Minibinder design against the MD-2-related lipid-recognition domain-containing protein from Mirini

Target sequence: MGSSLILIFAVFSLFSPSYQKNVKIEKVSTCNGKQGQLTDISGLETVEGTSGWGLTGTAELLRNLPNNVTVSGSIYKHLIRWIPVVPVPKMSACDFLRKKLFVYEILRKNSNLPSKCPVKKSTFKFRDVKLDPTEIPWYIPSGCTRIDFKLNLGKKTIACYRVIMNVVNGEVPKKFKCV

Starting binder sequence: MRELFEGLTLEELLEILEYLIEEIEEEVELPPEYRRAWEEPVEDLREMGDPELVIEFIIDLMELAEAFYGITPEEFREIKEFLERYEERVRRRR

Predicted structure:
């Protein structure tokens, strides 16, 4: 009995070594050239040296989010420059919240970010905490990663946010490396 | 996985990178700007002459291809066969 269970666990361990990823959020901003009329993120701060993922402070949603807003964007990897590697498919914002996508769920873990529509005018609070390494999916690439999120109403982009993070194998990164 | 690429020349690594990009583009419909954004770095990497950066880019693309596009281990077989041919040719030159 115990030998079979140990063997099964050992096999899973061989497939799991790259699971031990950690994240430091190094910057949250609006995208270049986009107005922040929907939100005020000036109260957000990213910090070095903590054992947490690095994001703290507040963000304001200045008006209710229309239920017909869509989300789109891109995930970038930095090598010699920021290179787009994964498109974020256009989807309704309400569907995005329902799907509980990993990047959003990291932000929600220690915040009061919404999990479903409708999303009302509010203040969102973020507390810096250490993520459990087992919560980070194996498929998240290591190194400097940038995610641009666009909020769209029809064809018009009404908000755009940029998150830069350092994804590492091992301990939570203490220093900023990607900004 | 990195050890599969160690010992290859810059040109061999760039050829593998170009093959990987083409294979991904055959499997998925990417926005046109992604094609240019991936191809431009190939020339920059060639000019920089650092094989380690090329290896890093290859590994990142392979990981992303599996995670987001569902390219299975069988589809990586052609890349592995390509690497095996290159590894054998390098050994013969010694």
């Amino acid at each position: 009995m115990g030998s079979s269970l140990i063997l099964i666990f050992a096999v899973f361990s061989l497939f799991s070594p790259s699971y031990q990823k950690n994240v430091k959020i190094e910057k949250v901003s609006t995208c270049n050239g986009k107005q922040g009329q929907l939100t005020d993120i000036s109260g957000l701060e990213t910090v070095e040296g903590t054992s947490g993922w690095g994001l703290t402070g507040t963000a304001e949603l200045l008006r209710n989010l229309p239920n017909n807003v869509t989300v789109s964007g891109s995930i970038y990897k930095h090598l010699i420059r920021w290179i787009p590697v994964v498109p974020v498919p256009k989807m309704s914002a309400c569907d995005f919240l329902r799907k509980k996508l990993f990047v959003y769920e990291i932000l929600r873990k220690n915040s009061n970010l919404p999990s479903k529509c409708p999303v009302k005018k509010s203040t969102f609070k973020f507390r810096d905490v250490k993520l459990d390494p087992t919560e980070i999916p194996w498929y998240i690439p290591s190194g400097c990663t940038r995610i641009d999120f666009k909020l769209n109403l029809g064809k018009k982009t009404i908000a755009c946010y940029r998150v830069i993070m350092n994804v590492v194998n091992g301990e939570v990164p203490k220093k900023f490396k990607c900004v | 996985m990195r050890e599969l690429f160690e010992g290859l020349t810059l040109e061999e690594l760039l050829e593998i990178l170009e093959y990987l990009i083409e294979e991904i583009e055959e499997e998925v419909e990417l926005p046109p700007e992604y094609r240019r954004a991936w191809e431009e770095p190939v020339e920059d990497l060639r000019e920089m002459g650092d094989p380690e950066l090329v290896i890093e880019f290859i590994i990142d693309l392979m990981e992303l291809a599996e995670a987001f596009y569902g390219i299975t281990p069988e589809e990586f077989r052609e890349i592995k066969e390509f690497l095996e041919r290159y590894e054998e040719r390098v050994r013969r030159r010694r």

All structures and outcomes described here were computed, not measured in a laboratory.

1. The first variant changed Asp60 to Tyr, Leu61 to Ile and Tyr69 to Leu, all in binder helix 3. The starting design had no reliable placement on the target, so their original contacts were unknown. Following these mutations, the binder was predicted to bind more weakly. It still could not be placed, leaving no structural explanation, and the starting design remained the current lead.

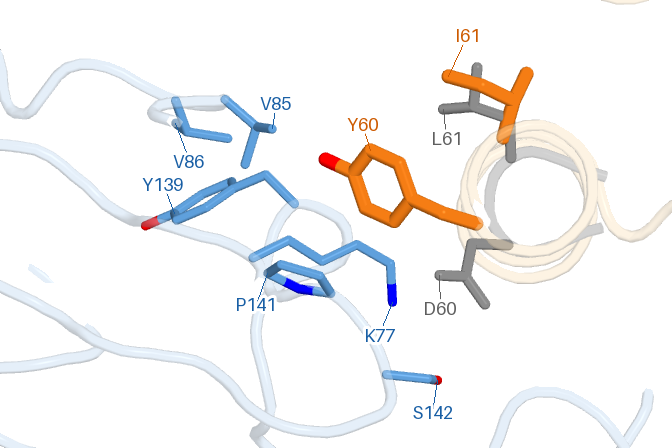
Asp60 to Tyr and Leu61 to Ile near target Lys77, Val85 and Pro141, with old side chains gray, new ones orange and target residues blue. Dashes in these pictures mark polar contacts in a single prediction; the description keeps to bonds found in a majority of the models.

2. Ala37 to Glu in helix 2 was combined with Phe57 to His and Ala67 to Gly in helix 3, again without known contacts. The predicted affinity exceeded that of the starting design, and this variant became the current lead. A defined pose emerged, with Glu37 against target Pro84, His57 against target Leu79, and Gly67 grazing target Tyr139 and Pro141. Losing a methyl group at 67 may have eased the approach, but no mutation could be credited individually.

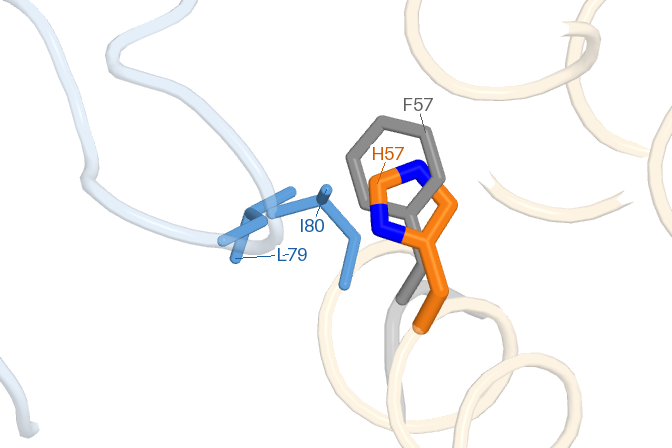
Phe57 to His beside target Leu79 and Ile80.

3. This variant changed Tyr34 to Phe, His57 to Val and Phe68 to Tyr. Tyr34 had lain along target Pro84 to Pro87, hydrogen bonding to Ser74 and the Val86 backbone. His57 had touched target Leu79, and Phe68 target Val86 and Pro141. Introducing the mutations greatly decreased predicted affinity. The binder lost its defined pose, perhaps because one hydroxyl was removed from a hydrogen-bonding position and another was added against a nonpolar surface.

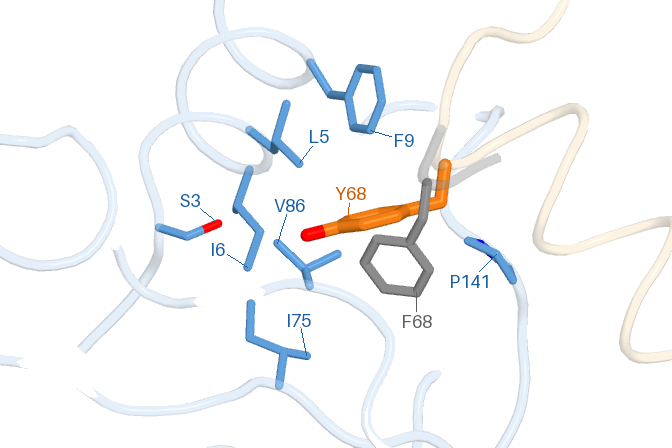
Phe68 to Tyr, superimposed near target Ile75, Val86 and Pro141.

4. Tyr34 to Ala was tested with Glu40 to Asp and Tyr69 to Ile. Besides Tyr34's contacts along the target strand, these affected Glu40's salt bridge to target Arg81 and Tyr69's packing and backbone hydrogen bond at target Val85. Following the mutations, modelled binding was much weaker. No dependable pose remained. Removing both aromatic rings probably stripped away too much contact surface.

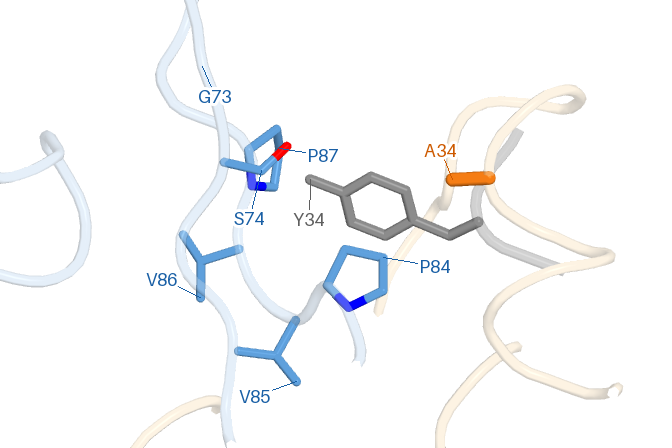
Tyr34 to Ala, superimposed beside target Ser74 and Pro84 to Pro87.

5. Leu30 to Val, in the loop before helix 2, accompanied His57 to Phe and Glu63 to Tyr. Leu30 had brushed target Val85, His57 had met target Leu79, and Glu63 had no persistent partner. Computed affinity roughly equalled that of the current lead, which was kept. The binder docked differently, with Val30 on target Pro87, Phe57 on target Ile83, Pro84 and Val85, and Tyr63 on target Trp138 and Tyr139. Histidine at 57 was apparently not essential for docking.

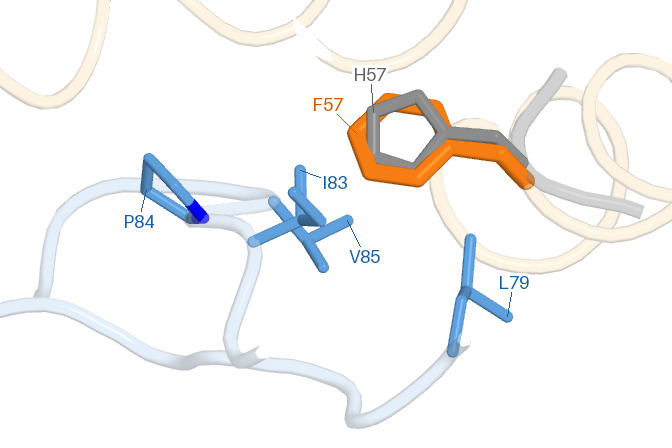
His57 to Phe near target Leu79, Ile83, Pro84 and Val85.

6. In helix 3, Leu64 was changed to Phe and Gly67 to Ile. Leu64 had rested on target Val85, while Gly67 had lightly touched target Tyr139 and Pro141. Introducing the pair sharply decreased expected affinity. The variant could not be positioned reliably. Both replacements added bulk, which may have held the helix away from the target.

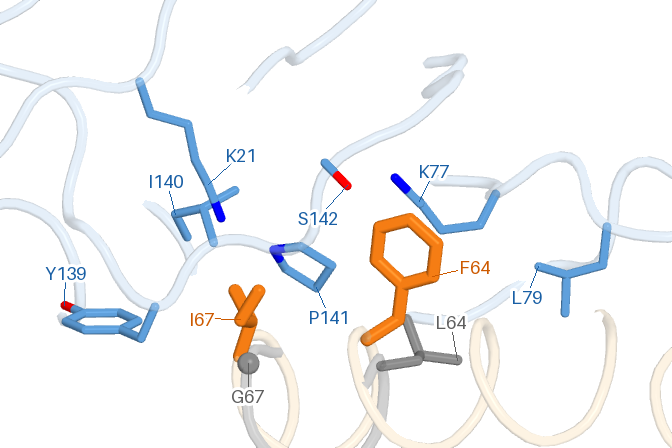
Leu64 to Phe and Gly67 to Ile, superimposed near target Lys77, Tyr139 and Pro141.

7. Leu64 to His altered the same contact with target Val85, and Gly70 to Ser altered a loop residue with no lasting target contact. Following these mutations, the binder was predicted to bind far more weakly. Its placement again became uncertain. Together with the previous variant, this suggested that a ring fitted position 64 less well than leucine, although neither test changed that position alone.

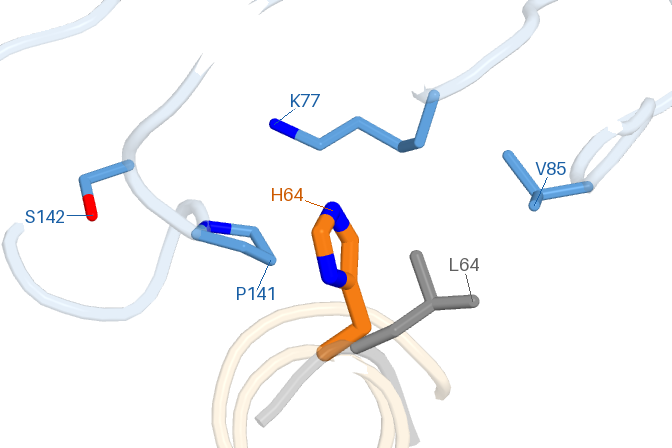
Leu64 to His, superimposed near target Lys77, Val85 and Pro141.

8. Helix 2 received Trp38 to Tyr, Pro41 to Ala and Leu45 to Phe. Trp38 and Pro41 had contacted target Ile83, Trp38 also hydrogen bonding to the target's Pro84 backbone, and Leu45 had contacted target Ile80. Predicted affinity far exceeded that of the current lead, and the variant replaced it.

The pose shifted: Phe45 covered target Leu79 and Ile83, Ala41 stayed on Ile83, and Tyr38 only skimmed target Pro84. Binder Leu30 reached target Pro87, and Glu37 gained a hydrogen bond to target Tyr76. Tyr34 traded its earlier hydrogen bonds for one to the target's Val85 backbone, and Glu40 lost its salt bridge. Removing proline may have regularized the helix while phenylalanine filled a hydrophobic patch, but their effects were not separated.

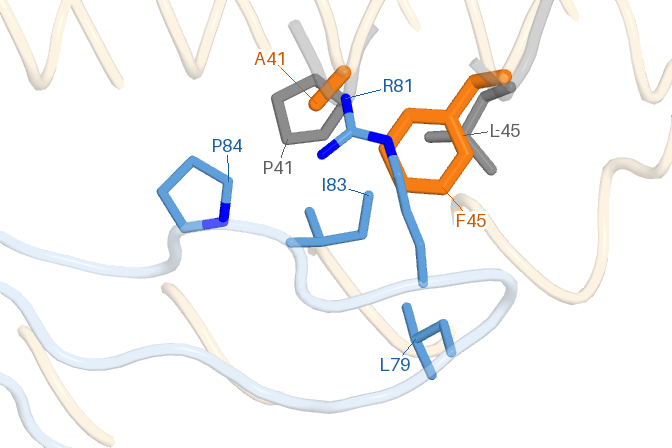
Pro41 to Ala and Leu45 to Phe near target Leu79, Arg81, Ile83 and Pro84.

9. Leu61 to Met was paired with Tyr69 to Leu. Leu61 had touched target Val85, and Tyr69 had lain against target Val86 and Pro89 with a hydrogen bond to the Pro87 backbone. Introducing both increased predicted affinity, making this the current lead. Met61 and Leu69 kept the nonpolar contacts, while binder Ile24 reached target Pro87 and Val28 reached both Pro87 and Pro89. The smaller leucine may have let these neighbors close in. It had also appeared in variant 1, but with other partners and in a binder lacking a defined pose.

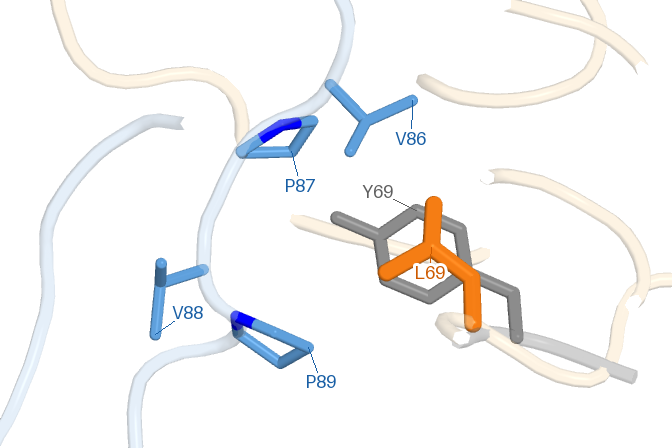
Tyr69 to Leu beside target Val86 to Pro89.

10. The mutations were Glu56 to Asp, Met61 to Val and Phe68 to Leu. Glu56 had formed a salt bridge with target Lys77 and touched Leu79, Met61 had met target Val85, and Phe68 had nestled among target Ile75, Val88, Pro89 and Tyr139. Following the changes, modelled binding was about as strong as before, and the current lead stayed. Asp56 lost contact, Val61 held Val85, and Leu68 kept Ile75 and Pro89. Binder His57 also lost a hydrogen bond to the target's Pro84 backbone. The remaining hydrophobic packing seemed sufficient.

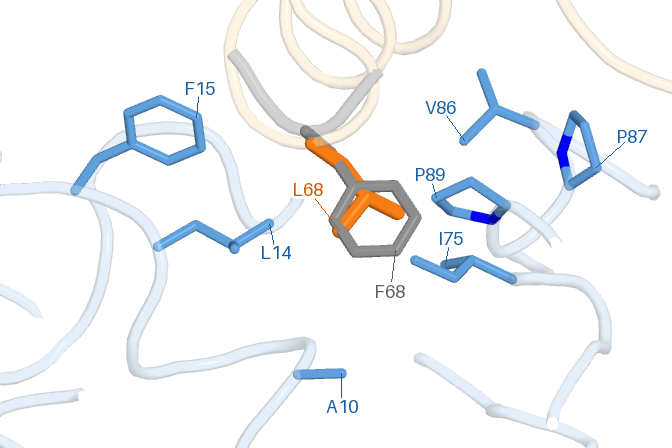
Phe68 to Leu near target Ile75, Val86, Pro87 and Pro89.

11. Glu40 to Leu and Gly67 to Leu replaced residues in marginal contact with the target, the former at Arg81 and the latter at Trp138 and Tyr139. Computed affinity trailed that of the current lead by a wide margin. Leu40 remained peripheral, and Leu67 pressed against target Tyr139 and Ile140. Binder Glu63 lost target Trp138, Asp44 lost target Ile80, and Glu56 lost its salt bridge. As in variant 6, bulk at 67 may have displaced helix 3.

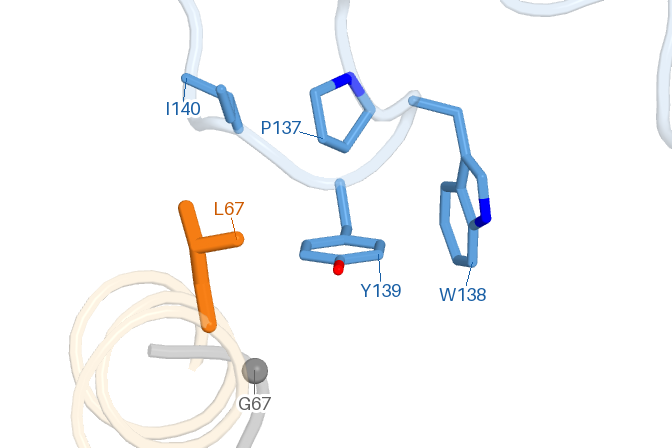
Gly67 to Leu beside target Trp138, Tyr139 and Ile140.

12. Pro31 to Leu, Glu40 to Asp and Phe68 to Leu were combined. Loop residue Pro31 had grazed target Gly73, Ser74 and Pro87, Glu40 had grazed target Arg81, and Phe68 had occupied the patch around target Ile75. Introducing them left predicted affinity about unchanged, so they were not retained. Leu31 lost contact, Asp40 stayed marginal, and Leu68 moved to target Leu101. Binder Tyr38 took over packing against target Pro84 and Val85 as Tyr34 moved toward Ser74, possibly compensating.

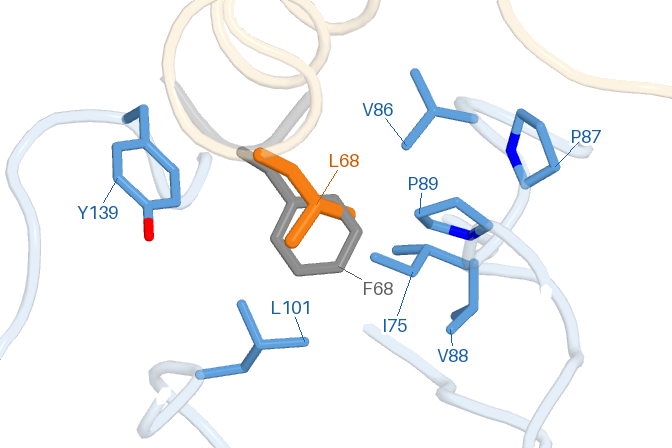
Phe68 to Leu near target Ile75, Pro89, Leu101 and Tyr139.

13. This variant carried Glu40 to Tyr, Asp60 to Tyr and Glu66 to Ile. Glu40 had skimmed target Arg81, Asp60 had paired with target Lys77 and touched Pro141, and Glu66 had rested on target Trp138. Following these mutations, the binder was expected to bind much more weakly. Tyr40 lay against Arg81 and Tyr60 against target Val85 and Pro141, but Ile66 made no stable contact. Neither Tyr60 nor Glu56 formed a salt bridge with Lys77, probably leaving its charge poorly compensated.

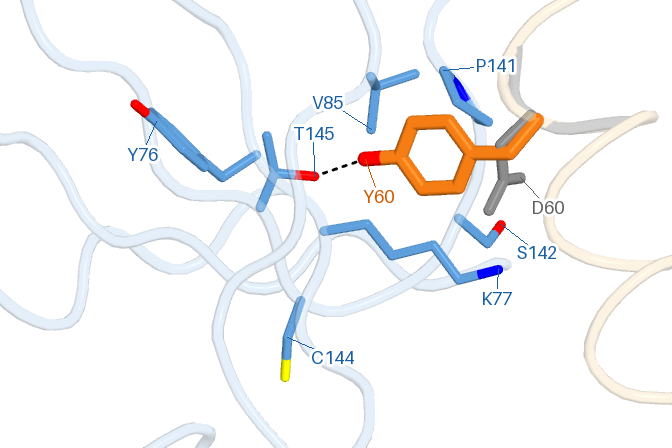
Asp60 to Tyr near target Lys77, Val85 and Pro141.

14. Ile24 to Phe in helix 1 joined Glu56 to Pro and Ala65 to Gly in helix 3. Ile24 had contacted target Pro87, Glu56 target Lys77 and Leu79, and Ala65, faintly, target Val86. Predicted affinity fell far below that of the current lead. None of the new residues engaged the target, and the pose shifted, pulling binder Val28 and Leu30 off target Pro87 and Ala41 off target Ile83. Proline and glycine both tend to destabilize helices, which may have contributed.

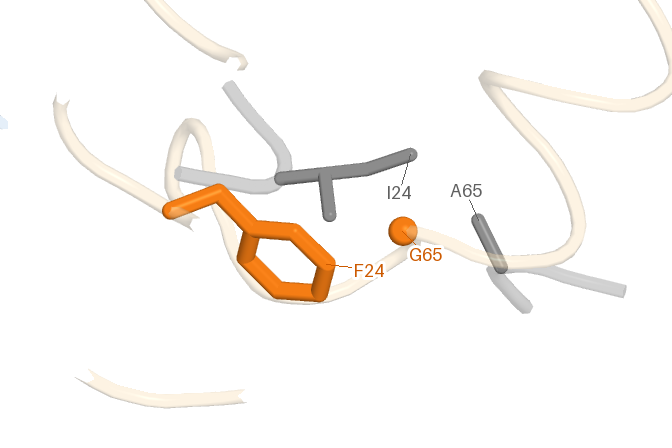
Ile24 to Phe and Ala65 to Gly, with no target residue close enough to draw.

15. Glu33 to Gln and Glu37 to Val in helix 2 accompanied Phe68 to Ala. Glu33 had formed a salt bridge with target Lys150, Glu37 had hydrogen bonded to target Tyr76 and touched Pro84, and Phe68 had filled the patch around target Ile75. Introducing the mutations greatly decreased modelled affinity. Both polar interactions disappeared, although Val37 kept Pro84, and Ala68 only brushed target Leu101, Phe102 and Tyr139. The polar losses, alanine's small size, or both could have been responsible.

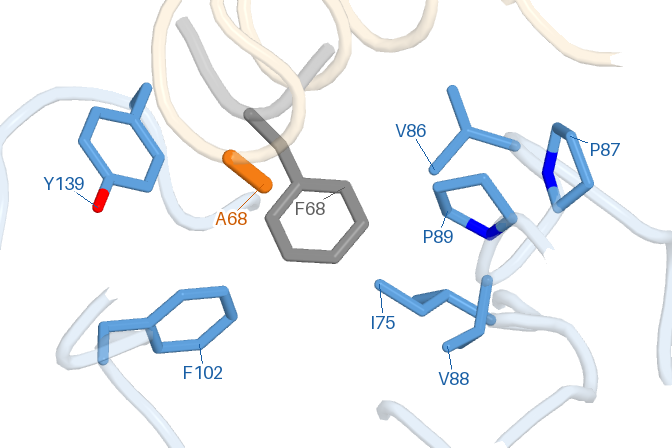
Phe68 to Ala near target Ile75, Val88, Pro89 and Tyr139.

16. Glu63 to Gln was paired with Ala65 to Thr. Glu63 had leaned on target Trp138 and Tyr139, and Ala65 had only skirted target Val86. Following the changes, predicted binding was about as strong as before, and the current lead was kept. Gln63 retained Trp138, and Thr65 remained at the edge of Val86. The charge at 63 therefore seemed dispensable.

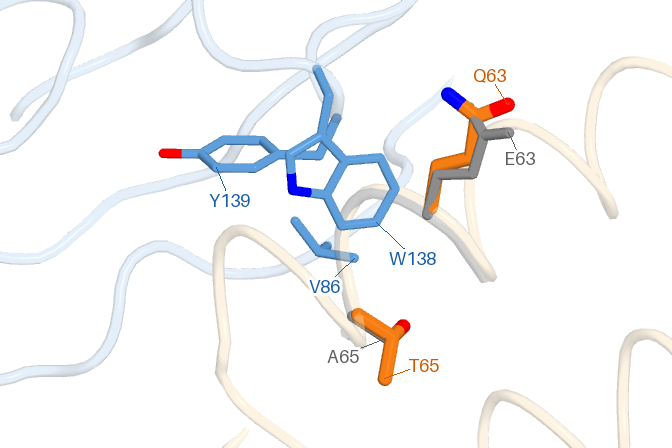
Glu63 to Gln and Ala65 to Thr near target Val86, Trp138 and Tyr139.

17. Pro31 to Met was tested with Asp60 to Phe. Pro31 had lightly contacted target Gly73, Ser74 and Pro87, while Asp60 had bridged to target Lys77 and touched Pro141. Computed affinity trailed that of the current lead. Met31 grazed target Ser72, and Phe60 lay against Lys77 and Pro141, but the salt bridges from both 56 and 60 were gone. As in variant 13, aromatic packing appeared to be a poor substitute for charge pairing.

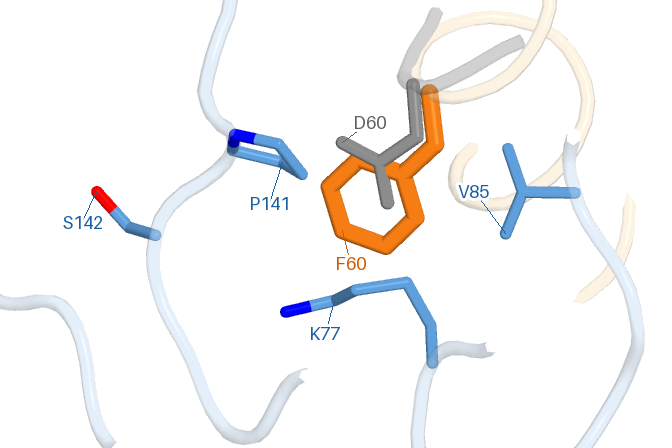
Asp60 to Phe near target Lys77, Val85 and Pro141.

The best design overall was variant 9, which accumulated Ala37 to Glu, Trp38 to Tyr, Pro41 to Ala, Leu45 to Phe, Phe57 to His, Leu61 to Met, Ala67 to Gly and Tyr69 to Leu. It had a confidently modelled interface and was predicted to bind far more strongly than the starting design.

Final binder sequence: MRELFEGLTLEELLEILEYLIEEIEEEVELPPEYRREYEEAVEDFREMGDPELVIEHIIDMMELAEGFLGITPEEFREIKEFLERYEERVRRRR

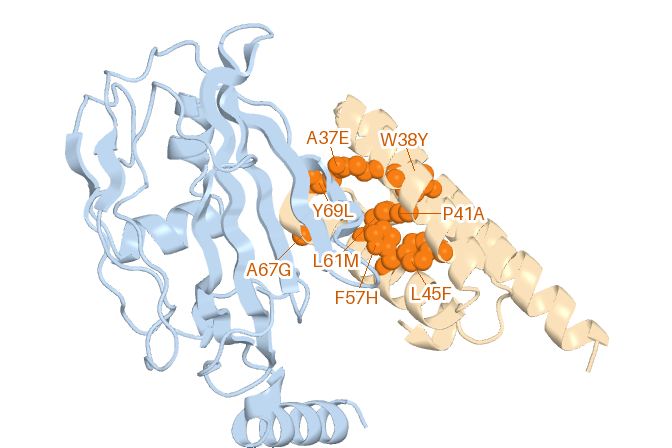
The final complex, with the target pale blue, the binder pale orange and side chains differing from the start as orange spheres.

The predictions favored a binder that covered the target's hydrophobic stretch from Leu79 to Pro89, together with Ile75 and the loop from Trp138 to Pro141. Binder Ala41, Phe45, Met48 and His57 covered the Leu79, Ile80 and Ile83 end. Tyr34, Met61 and Leu64 surrounded target Val85, while Ile24, Val28, Leu30 and Leu69 enclosed target Pro87 and Pro89. The favored side chains were tyrosine at 34, leucine at 64, an aliphatic residue at 61, and phenylalanine or leucine at 68.

Around this core, the predictions favored acidic binder residues facing polar target groups: Asp60 at Lys77, Glu33 at Lys150, Asp44 at Arg81 and Glu37 at Tyr76. Glu56 also paired with Lys77, but its bridge could be spared while Asp60 remained. Positions 31, 63 and 65 tolerated some substitutions.

The predictions disfavored bulk in place of Gly67, rings at 60 or 64, tyrosine or alanine at 68, and new helix-breaking residues at 56 and 65. Because every variant combined mutations, these preferences remained inferences from recurring patterns and modelled contacts.